# Fitting an antibody to an acidic face of a Vibrio fimbrial protein

A surface rich in carboxylates and amides is awkward to bind: its groups are comfortable in water, and a partner must repay each one it buries with a well-placed polar contact. This site on a Vibrio fimbrial protein is such a surface, made largely of loops with few hydrophobic side chains.

Target sequence: INMKKILFLVGVSSCLLTGQALATSGNATLSSSGNLVASSCDFELQDTTGSPLSSVSLPDISESNVFKLTNNGLATDEFGSPFQLAFSNCENTESIRMTYSEDAQTGTAEGINLVLVDASVKQDPSSIPNLFISGASTGVKQFSINYERNVENNEDVVIGSAAKVFNFVVTYL

Starting antibody Fv: VH: EVKLVESGGDLVKPGGSLKLSCAASGFTFSNYYMSWVRQTPDKRLEWVATIGKSSSTTYYPDSVKGRFTISRDNAKNTLYLQIDSLKSEDTAIYFCARNVGRSYFLYWGQGTSVTVSS VL: DIVMTQSPATLSVTPGDRVSLSCRASQTIGTQLHWYQQKSHESPRLLIKFATRLVSGIPSRFSGSGSGSDFTLSINSVEPEDVGVYYCQNRHGATYTFGGGTKLEIK

Predicted complex (target, then binder):
């Protein structure tokens, strides 16, 4: 009986261990660097409470919620994970500019991408020369990471893990 | 109908440069990852570049990194491959391919031939 | 990087034969394995995606099996138009890798 109960629990864990995830999980690593040549400006990536962070974990998105998305569609904001850039001491800086790039997505999920979002608008580093520009001496700019569907057919969706590194470069002018 | 048409293949000398083009039609070009895959004379297939929906999201194998540059013009529905410092081992048929997500290549062009010889 | 090894290099068969083509990955890749057919003077054509899923429009005599590191493409009754080279392909991270190919020819 105890062996059957253990096998039952292992059986439930085995369903989880067979890689049959019920949802896609997302994790984003946030890396940043500054070009120090032109300014003494300070900056930091933070969670929405102001604490420093280097990664966000997204809420899981179920297969059924992925199926509701169109190709190139963003998941609703409830599946996103917000973060912010805080900057200060930029008094001698004409402006702050931020750009970003993405490393290759890893993990077992297919048909879903992790993407950077500003105010519910998916960002594309090639379409905008600067993700963010500010002339203020201090401030905060909020972004989020969310899921984007990147396949037309549901049969090309594979539930699993997704991970991506987002690399931010802050330039002081 | 999805259609991919490569052009720009030529006979070139080692050390030279060449720019390949792929004209796309029959789909919303900007919604798709695009790739270049080459086939060498021994019939081996070798992936050489992928570009995401964003032009700054590009990927290359180490064998061509620094010499090959993939780019796209979404307004013109055109994919490009700039090949610099050409080597004899770059001799191949170069195919333009449309990715499905990032997994596999469903649509291929007919290819354009590049020959590098002195 | 993942190395994809295909065997045999050449397979000579009689129409109607059942054949199996092998593709082995140098490490486990789950089901991130796709099969292509290339006929003479043509571009590659996708047959099987995600190891086992037949692509729409591909004859049902083609099937795929395997997961992890060992994969098989099967043709349950070879037809003369099946002559060509068959490639497996993996995507791992940002890298796409093809096997060396198996040439299928009719005796």
């Amino acid at each position: 009986i105890n062996m059957k109960k253990i096998l039952f629990l292992v059986g439930v864990s085995s369903c989880l261990l067979t890689g049959q995830a019920l949802a896609t999980s997302g994790n984003a690593t946030l890396s940043s660097s500054g070009n120090l040549v032109a300014s003494s400006c300070d900056f930091e990536l933070q969670d929405t409470t102001g604490s420093p962070l280097s990664s966000v974990s997204l809420p899981d998105i179920s297969e059924s919620n992925v199926f509701k998305l169109t190709n190139n569609g963003l998941a609703t904001d409830e599946f996103g994970s917000p973060f912010q850039l805080a900057f200060s001491n930029c008094e001698n800086t004409e402006s702050i500019r931020m750009t970003y790039s993405e490393d290759a997505q890893t993990g077992t999920a297919e048909g879903i991408n992790l993407v950077l979002v500003d105010a519910s608008v998916k960002q594309d580093p090639s379409s905008i020369p600067n993700l963010f520009i500010s002339g203020a001496s201090t401030g905060v700019k909020q972004f989020s990471i969310n899921y984007e569907r990147n396949v037309e057919n549901n049969e090309d969706v594979v539930i699993g893990s997704a991970a991506k590194v987002f690399n931010f470069v802050v330039t002081y002018l | 109908e999805v259609k991919l048409v490569e052009s720009g293949g030529d006979l070139v000398k080692p050390g030279g440069s060449l720019k390949l083009s792929c004209a796309a039609s029959g789909f919303t070009f900007s919604n798709y990852y695009m790739s270049w895959v080459r086939q060498t004379p021994d019939k081996r297939l070798e992936w050489v570049a992928t570009i995401g929906k964003s032009s700054s999201t590009t990927y290359y194998p180490d064998s061509v990194k620094g010499r090959f540059t993939i780019s796209r013009d979404n307004a013109k529905n055109t994919l490009y491959l700039q090949i610099d410092s050409l080597k004899s081992e770059d001799t191949a048929i170069y195919f333009c391919a449309r990715n499905v997500g990032r997994s596999y290549f469903l649509y291929w062009g007919q290819g354009t031939s590049v020959t590098v010889s002195s | 990087d993942i190395v994809m090894t295909q065997s045999p290099a050449t397979l000579s068969v009689t129409p109607g034969d059942r054949v199996s083509l092998s593709c082995r990955a140098s490490q486990t890749i789950g089901t991130q394995l796709h099969w292509y057919q290339q006929k003479s003077h043509e571009s590659p054509r996708l047959l099987i995606k995600f190891a086992t899923r037949l692509v729409s429009g591909i004859p049902s005599r083609f099937s795929g099996s395997g997961s992890g590191s060992d994969f098989t493409l099967s043709i349950n009754s070879v037809e003369p138009e099946d002559v060509g080279v068959y490639y497996c392909q993996n995507r791992h991270g940002a890298t796409y890798t093809f096997g060396g190919g198996t040439k299928l020819e009719i005796k």

HC and LC mark the binder's heavy and light chains, each numbered sequentially rather than by an antibody scheme. Each mutant is compared with the template, the best design so far. All structures and binding outcomes are computed, so they may be mistaken.

## 1. HC S55G/R102Y

HC S55 in CDR-H2 only grazes target D124 and S126. HC R102 in CDR-H3 lies against target Q105 and hydrogen-bonds to its backbone.

With both swaps in place, the binder is predicted to outbind the starting design, and it becomes the template. Y102 still rests on target Q105 and now contacts and hydrogen-bonds to target N113, while G55 makes no lasting contact. The tyrosine may help by spanning two amides, though glycine could also ease its loop into shape.

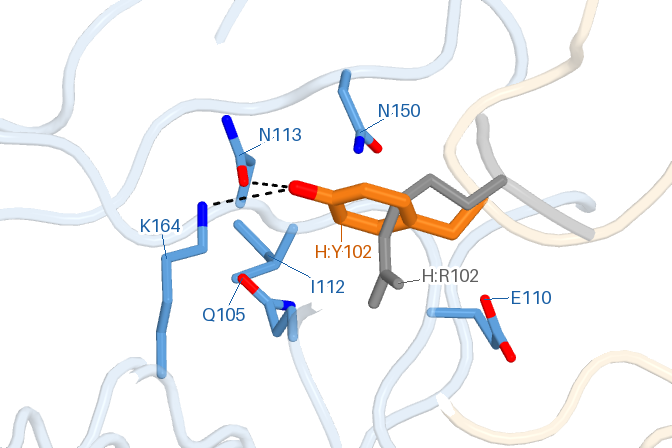
HC R102Y, with the old side chain gray, the new one orange, and target residues including Q105 and N113 blue. Here and below, any dashes link polar atoms that lie close in one sampled model; only those that persist from model to model count as bonds in the text.

## 2. HC Y33I and LC F50L

HC Y33 in CDR-H1 brushes target N113, while LC F50 in CDR-L2 lies across target E110, D156 and V158.

This variant is expected to bind far less tightly than the template and is dropped. It has no reliable modelled pose, so its contacts are unknown. Losing the broad F50 ring could matter, as could a β-branched residue at HC 33.

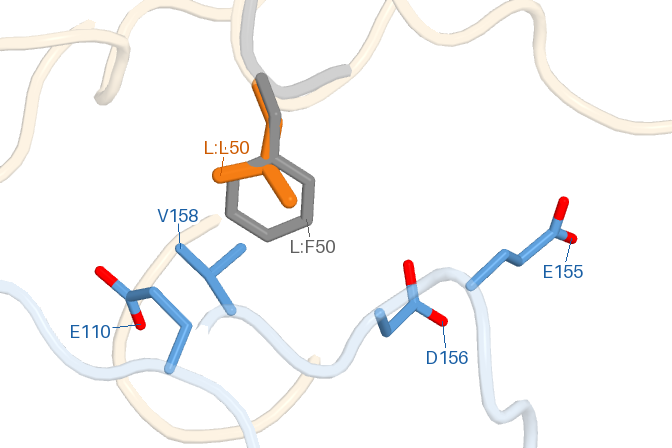
LC F50L, laid onto the template's pose, near target E110, D156 and V158.

## 3. HC Y102N and LC Q32R

HC Y102 spans target Q105 and N113. LC Q32 in CDR-L1 leans on target E110 and hydrogen-bonds to it.

Should these swaps be adopted, the target is predicted to be held about equally tightly, so the template stays. N102 only skims target E110 and N150, whereas R32 touches target T108 and forms a salt bridge with E110. A gain on the light chain may offset a loss on the heavy.

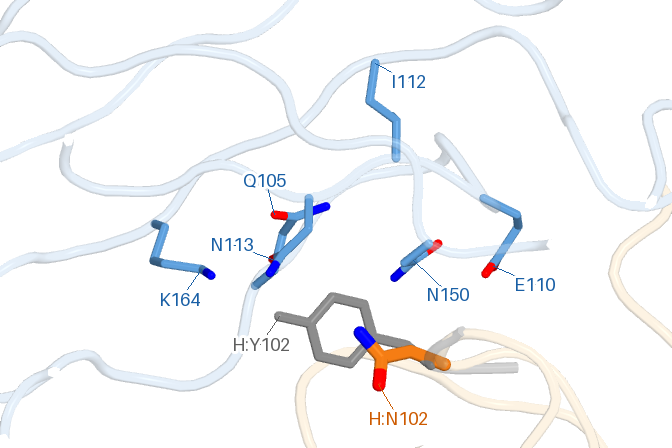
HC Y102N among target Q105, E110, N113 and N150.

## 4. HC Y32L/Y59L

HC Y32 in CDR-H1 lies against target E152 and hydrogen-bonds to it. HC Y59 in CDR-H2 covers target A104.

With two leucines in place, the modelled binder underperforms the template and is set aside. L32 loses hold of target E152, L59 still reaches A104, and the salt bridge from LC R91 to target E110 disappears. The lost E152 contact is a plausible cost, but either swap could contribute.

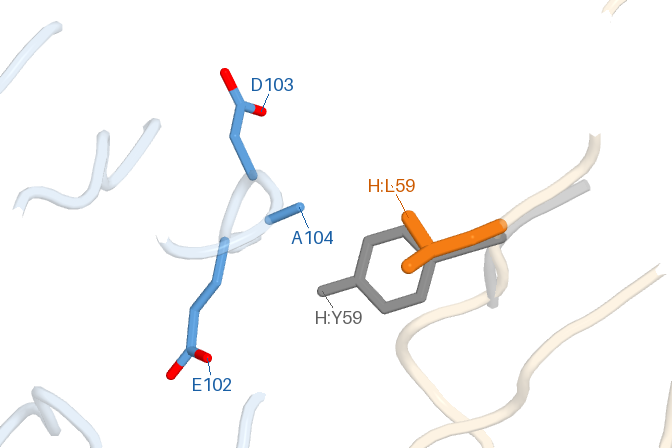
HC Y59L beside target E102, D103 and A104.

## 5. HC N31S

HC N31 in CDR-H1 sits against target N72 and shares a hydrogen bond with it.

The N31S variant should, by prediction, bind about as well as the template, which is retained. Serine keeps the hydrogen bond without the packing, suggesting that asparagine's extra bulk adds little.

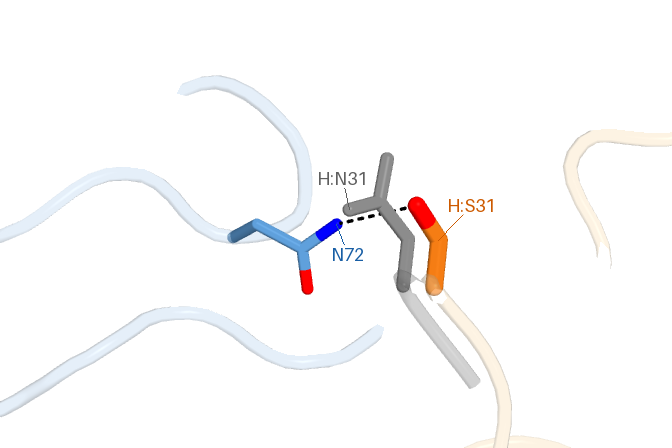
HC N31S next to target N72.

## 6. HC S103N and LC K49G

HC S103 in CDR-H3 hydrogen-bonds to target E110. LC K49, a framework residue, rests on target E155 and forms salt bridges with both E155 and D156.

Should this pair be adopted, the target is expected to be held far more weakly, and the template stands. No trustworthy pose emerges. Glycine removes a positive charge serving two carboxylates, and asparagine may crowd a spot suited to serine, but these effects cannot be separated.

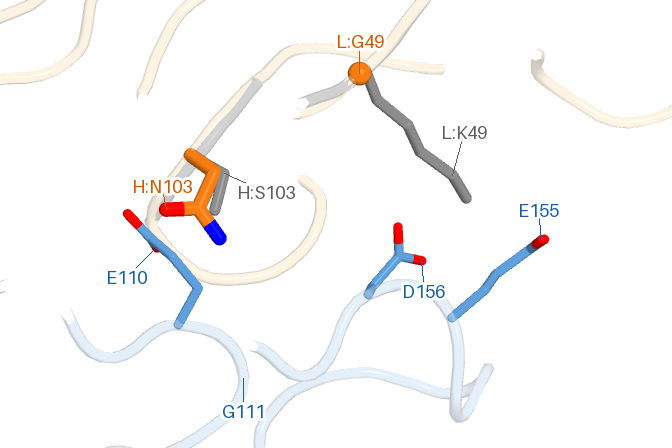
LC K49G and HC S103N, laid onto the template's pose, with target E110, E155 and D156.

## 7. HC Y33D

HC Y33 makes only glancing contact with target N113.

With Y33D in place, the binder is computed to outbind the template and replaces it. D33 has no steady target partner, and HC N31 loses a hydrogen bond to target N72. The contacts do not explain the gain.

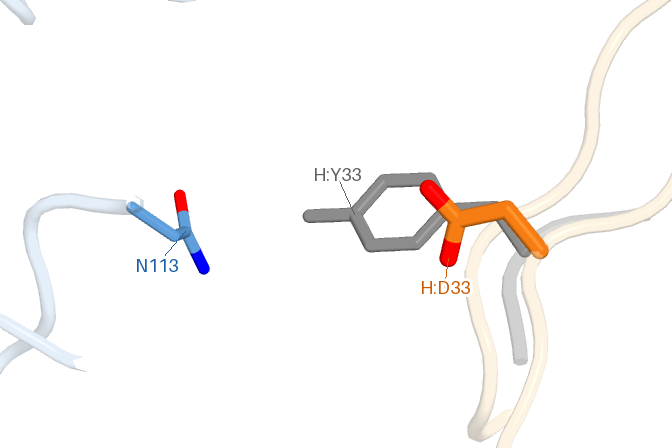
HC Y33D near target N113.

## 8. LC Q32H/R53K/G93D

LC Q32 lies against target E110 and hydrogen-bonds to it and to the G107 backbone. LC R53 in CDR-L2 bonds to the backbone of target E155, and LC G93 in CDR-L3 skims target A104, Q105 and T106.

This variant is predicted to bind more tightly and becomes the template. H32 bonds to the backbone of target T108 and rests on E110 and V158. K53 keeps the E155 bond, D93 just brushes target T106, and LC R91 loses its salt bridge to target E110, apparently a dispensable one. Histidine's flat, polar ring may suit this mixed patch, although the gain belongs to all three swaps together.

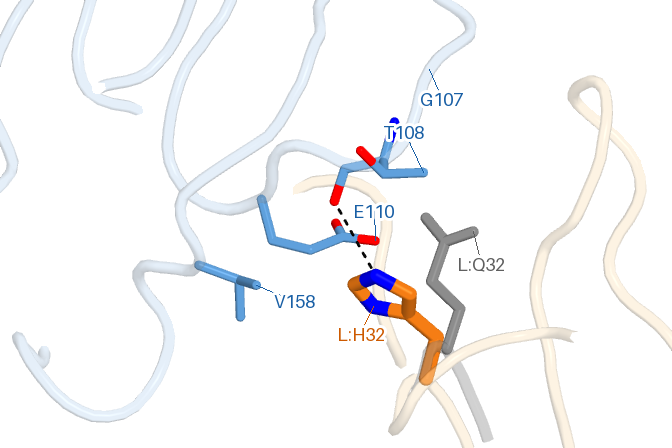
LC Q32H with target G107, T108, E110 and V158.

## 9. HC S56K/G101Q and LC D93Y

HC S56 in CDR-H2 hydrogen-bonds to target D124 and nestles against P125 and S126. HC G101 in CDR-H3 lightly touches target N150 and V151, as LC D93 does target T106.

Should all three be adopted, the computed hold on the target is far weaker, so none is kept. The mutant cannot be placed with confidence. Every swap adds bulk, making crowding a reasonable guess, and G101 may also supply flexibility that its loop needs.

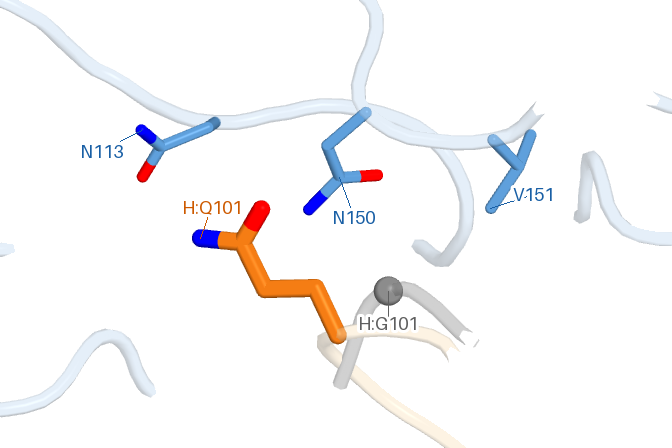
HC G101Q, laid onto the template's pose, near target N113, N150 and V151.

## 10. HC S56A/Y59W/S103R

HC S56 and S103 hydrogen-bond to target D124 and E110 respectively, while HC Y59 covers target A104.

With these swaps in place, the binder is predicted to fall far short of the template and is discarded. Its pose is uncertain. Two small hydroxyls that served carboxylates are gone, and tryptophan or arginine may simply not fit, however attractive a positive charge looks beside E110.

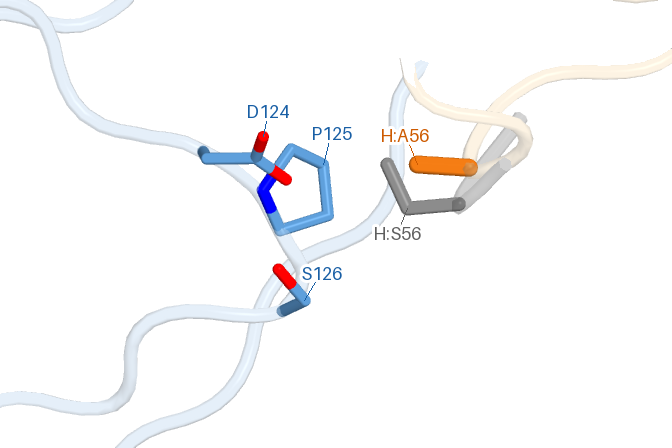
HC S56A beside target D124, P125 and S126.

## 11. HC Y59L and LC K53G

HC Y59 rests on target A104, and LC K53 hydrogen-bonds to the backbone of target E155.

This variant is expected to bind less tightly than the template, which stays. L59 still touches A104, G53 makes no stable contact, and HC N31 loses its backbone hydrogen bond to target N72. The missing E155 bond may be the cost. However, both mutants carrying Y59L lose ground, so leucine may also be a poor substitute for that ring.

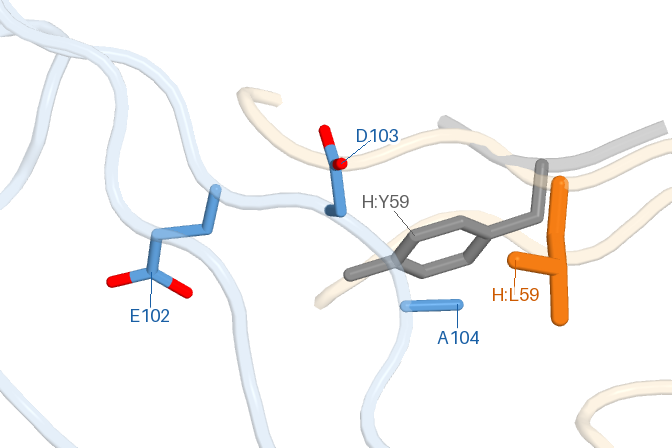
HC Y59L with target A104 and neighbouring E102 and D103.

## 12. HC S54T

HC S54 in CDR-H2 hydrogen-bonds to target D124.

Should S54T be adopted, the target is predicted to be held about as tightly, and the template keeps its serine. Threonine preserves the bond and adds some packing against D124. The hydroxyl probably does the useful work, with the methyl merely tolerated.

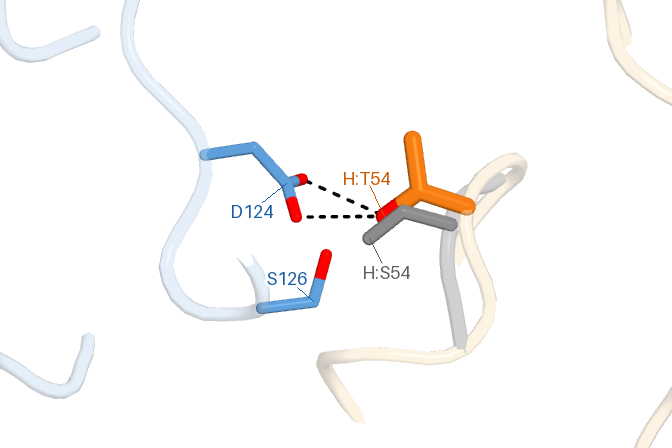
HC S54T near target D124 and S126.

## 13. HC Y32F

HC Y32 offers target E152 both a packing surface and a hydrogen bond.

With Y32F in place, the modelled binder roughly matches the template, which is unchanged. F32 still lies against E152 without the bond. Meanwhile HC R98 gains a salt bridge to target E152, and HC N31 gains a hydrogen bond to target N72. Since leucine loses contact here, the ring seems more useful than the hydroxyl, though the new bonds may mask a cost.

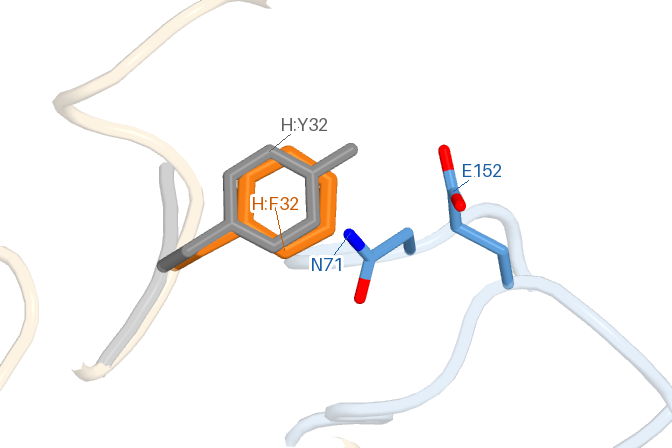
HC Y32F beside target N71 and E152.

## 14. HC S54N/Y102L and LC F50L

HC S54 bonds to target D124, HC Y102 spans target Q105 and N113, and LC F50 covers target E110, D156 and V158.

This variant should bind less tightly than the template, according to the prediction, and is not kept. N54 leaves target D124 for P125 and a backbone hydrogen bond with S126. L102 loses target N113, and L50 loses target E110. HC S56 also gives up its D124 bond and HC K53 its packing against target N72, while LC K49 gains packing against target D156. Smaller side chains and a disturbed CDR-H2 could each contribute.

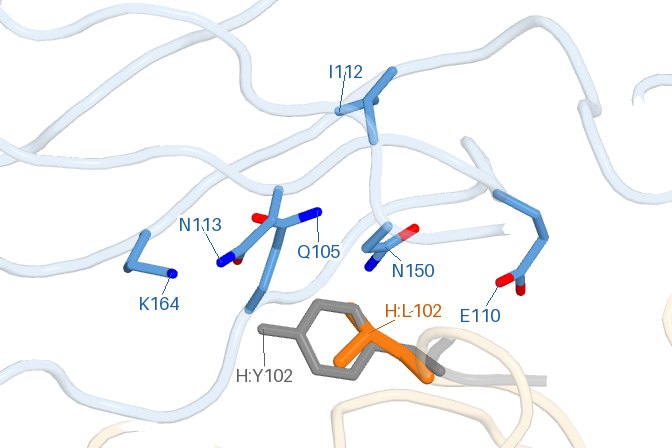
HC Y102L among target Q105, E110, I112 and N113.

## The resulting design and what the target wants

The best design is mutant 8, carrying HC Y33D/S55G/R102Y and LC Q32H/R53K/G93D. It is predicted to bind far better than the start, with a confidently modelled interface.

Final sequence: VH: EVKLVESGGDLVKPGGSLKLSCAASGFTFSNYDMSWVRQTPDKRLEWVATIGKSGSTTYYPDSVKGRFTISRDNAKNTLYLQIDSLKSEDTAIYFCARNVGYSYFLYWGQGTSVTVSS VL: DIVMTQSPATLSVTPGDRVSLSCRASQTIGTHLHWYQQKSHESPRLLIKFATKLVSGIPSRFSGSGSGSDFTLSINSVEPEDVGVYYCQNRHDATYTFGGGTKLEIK

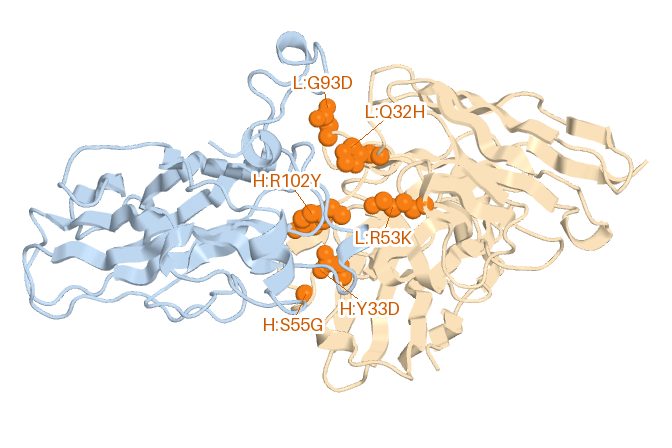
The final complex, with the target pale blue, the binder pale orange, and side chains that differ from the start as orange spheres.

The predictions favor meeting this target's carboxylates with hydroxyls: HC S54 (or threonine) and S56 at target D124, HC S103 at E110, and HC Y104 at D156. Lysine suits the acidic helix, where LC K49 pairs with target E155 and D156 and LC K53 reaches the backbone.

They also favor rings, with HC Y102 across target Q105 and N113, tyrosine or phenylalanine at HC 32 against E152, HC Y59 over A104, and LC H32 and F50 around E110 and V158. HC 31 accepts serine, and HC 33 does better as aspartate than tyrosine, so overall charge alone is a poor guide.

The changes to avoid are trimming these rings to leucine, removing those two lysine side chains, and enlarging HC S56, G101 or S103. Those cautions come from combined swaps, so each is less certain for any single position.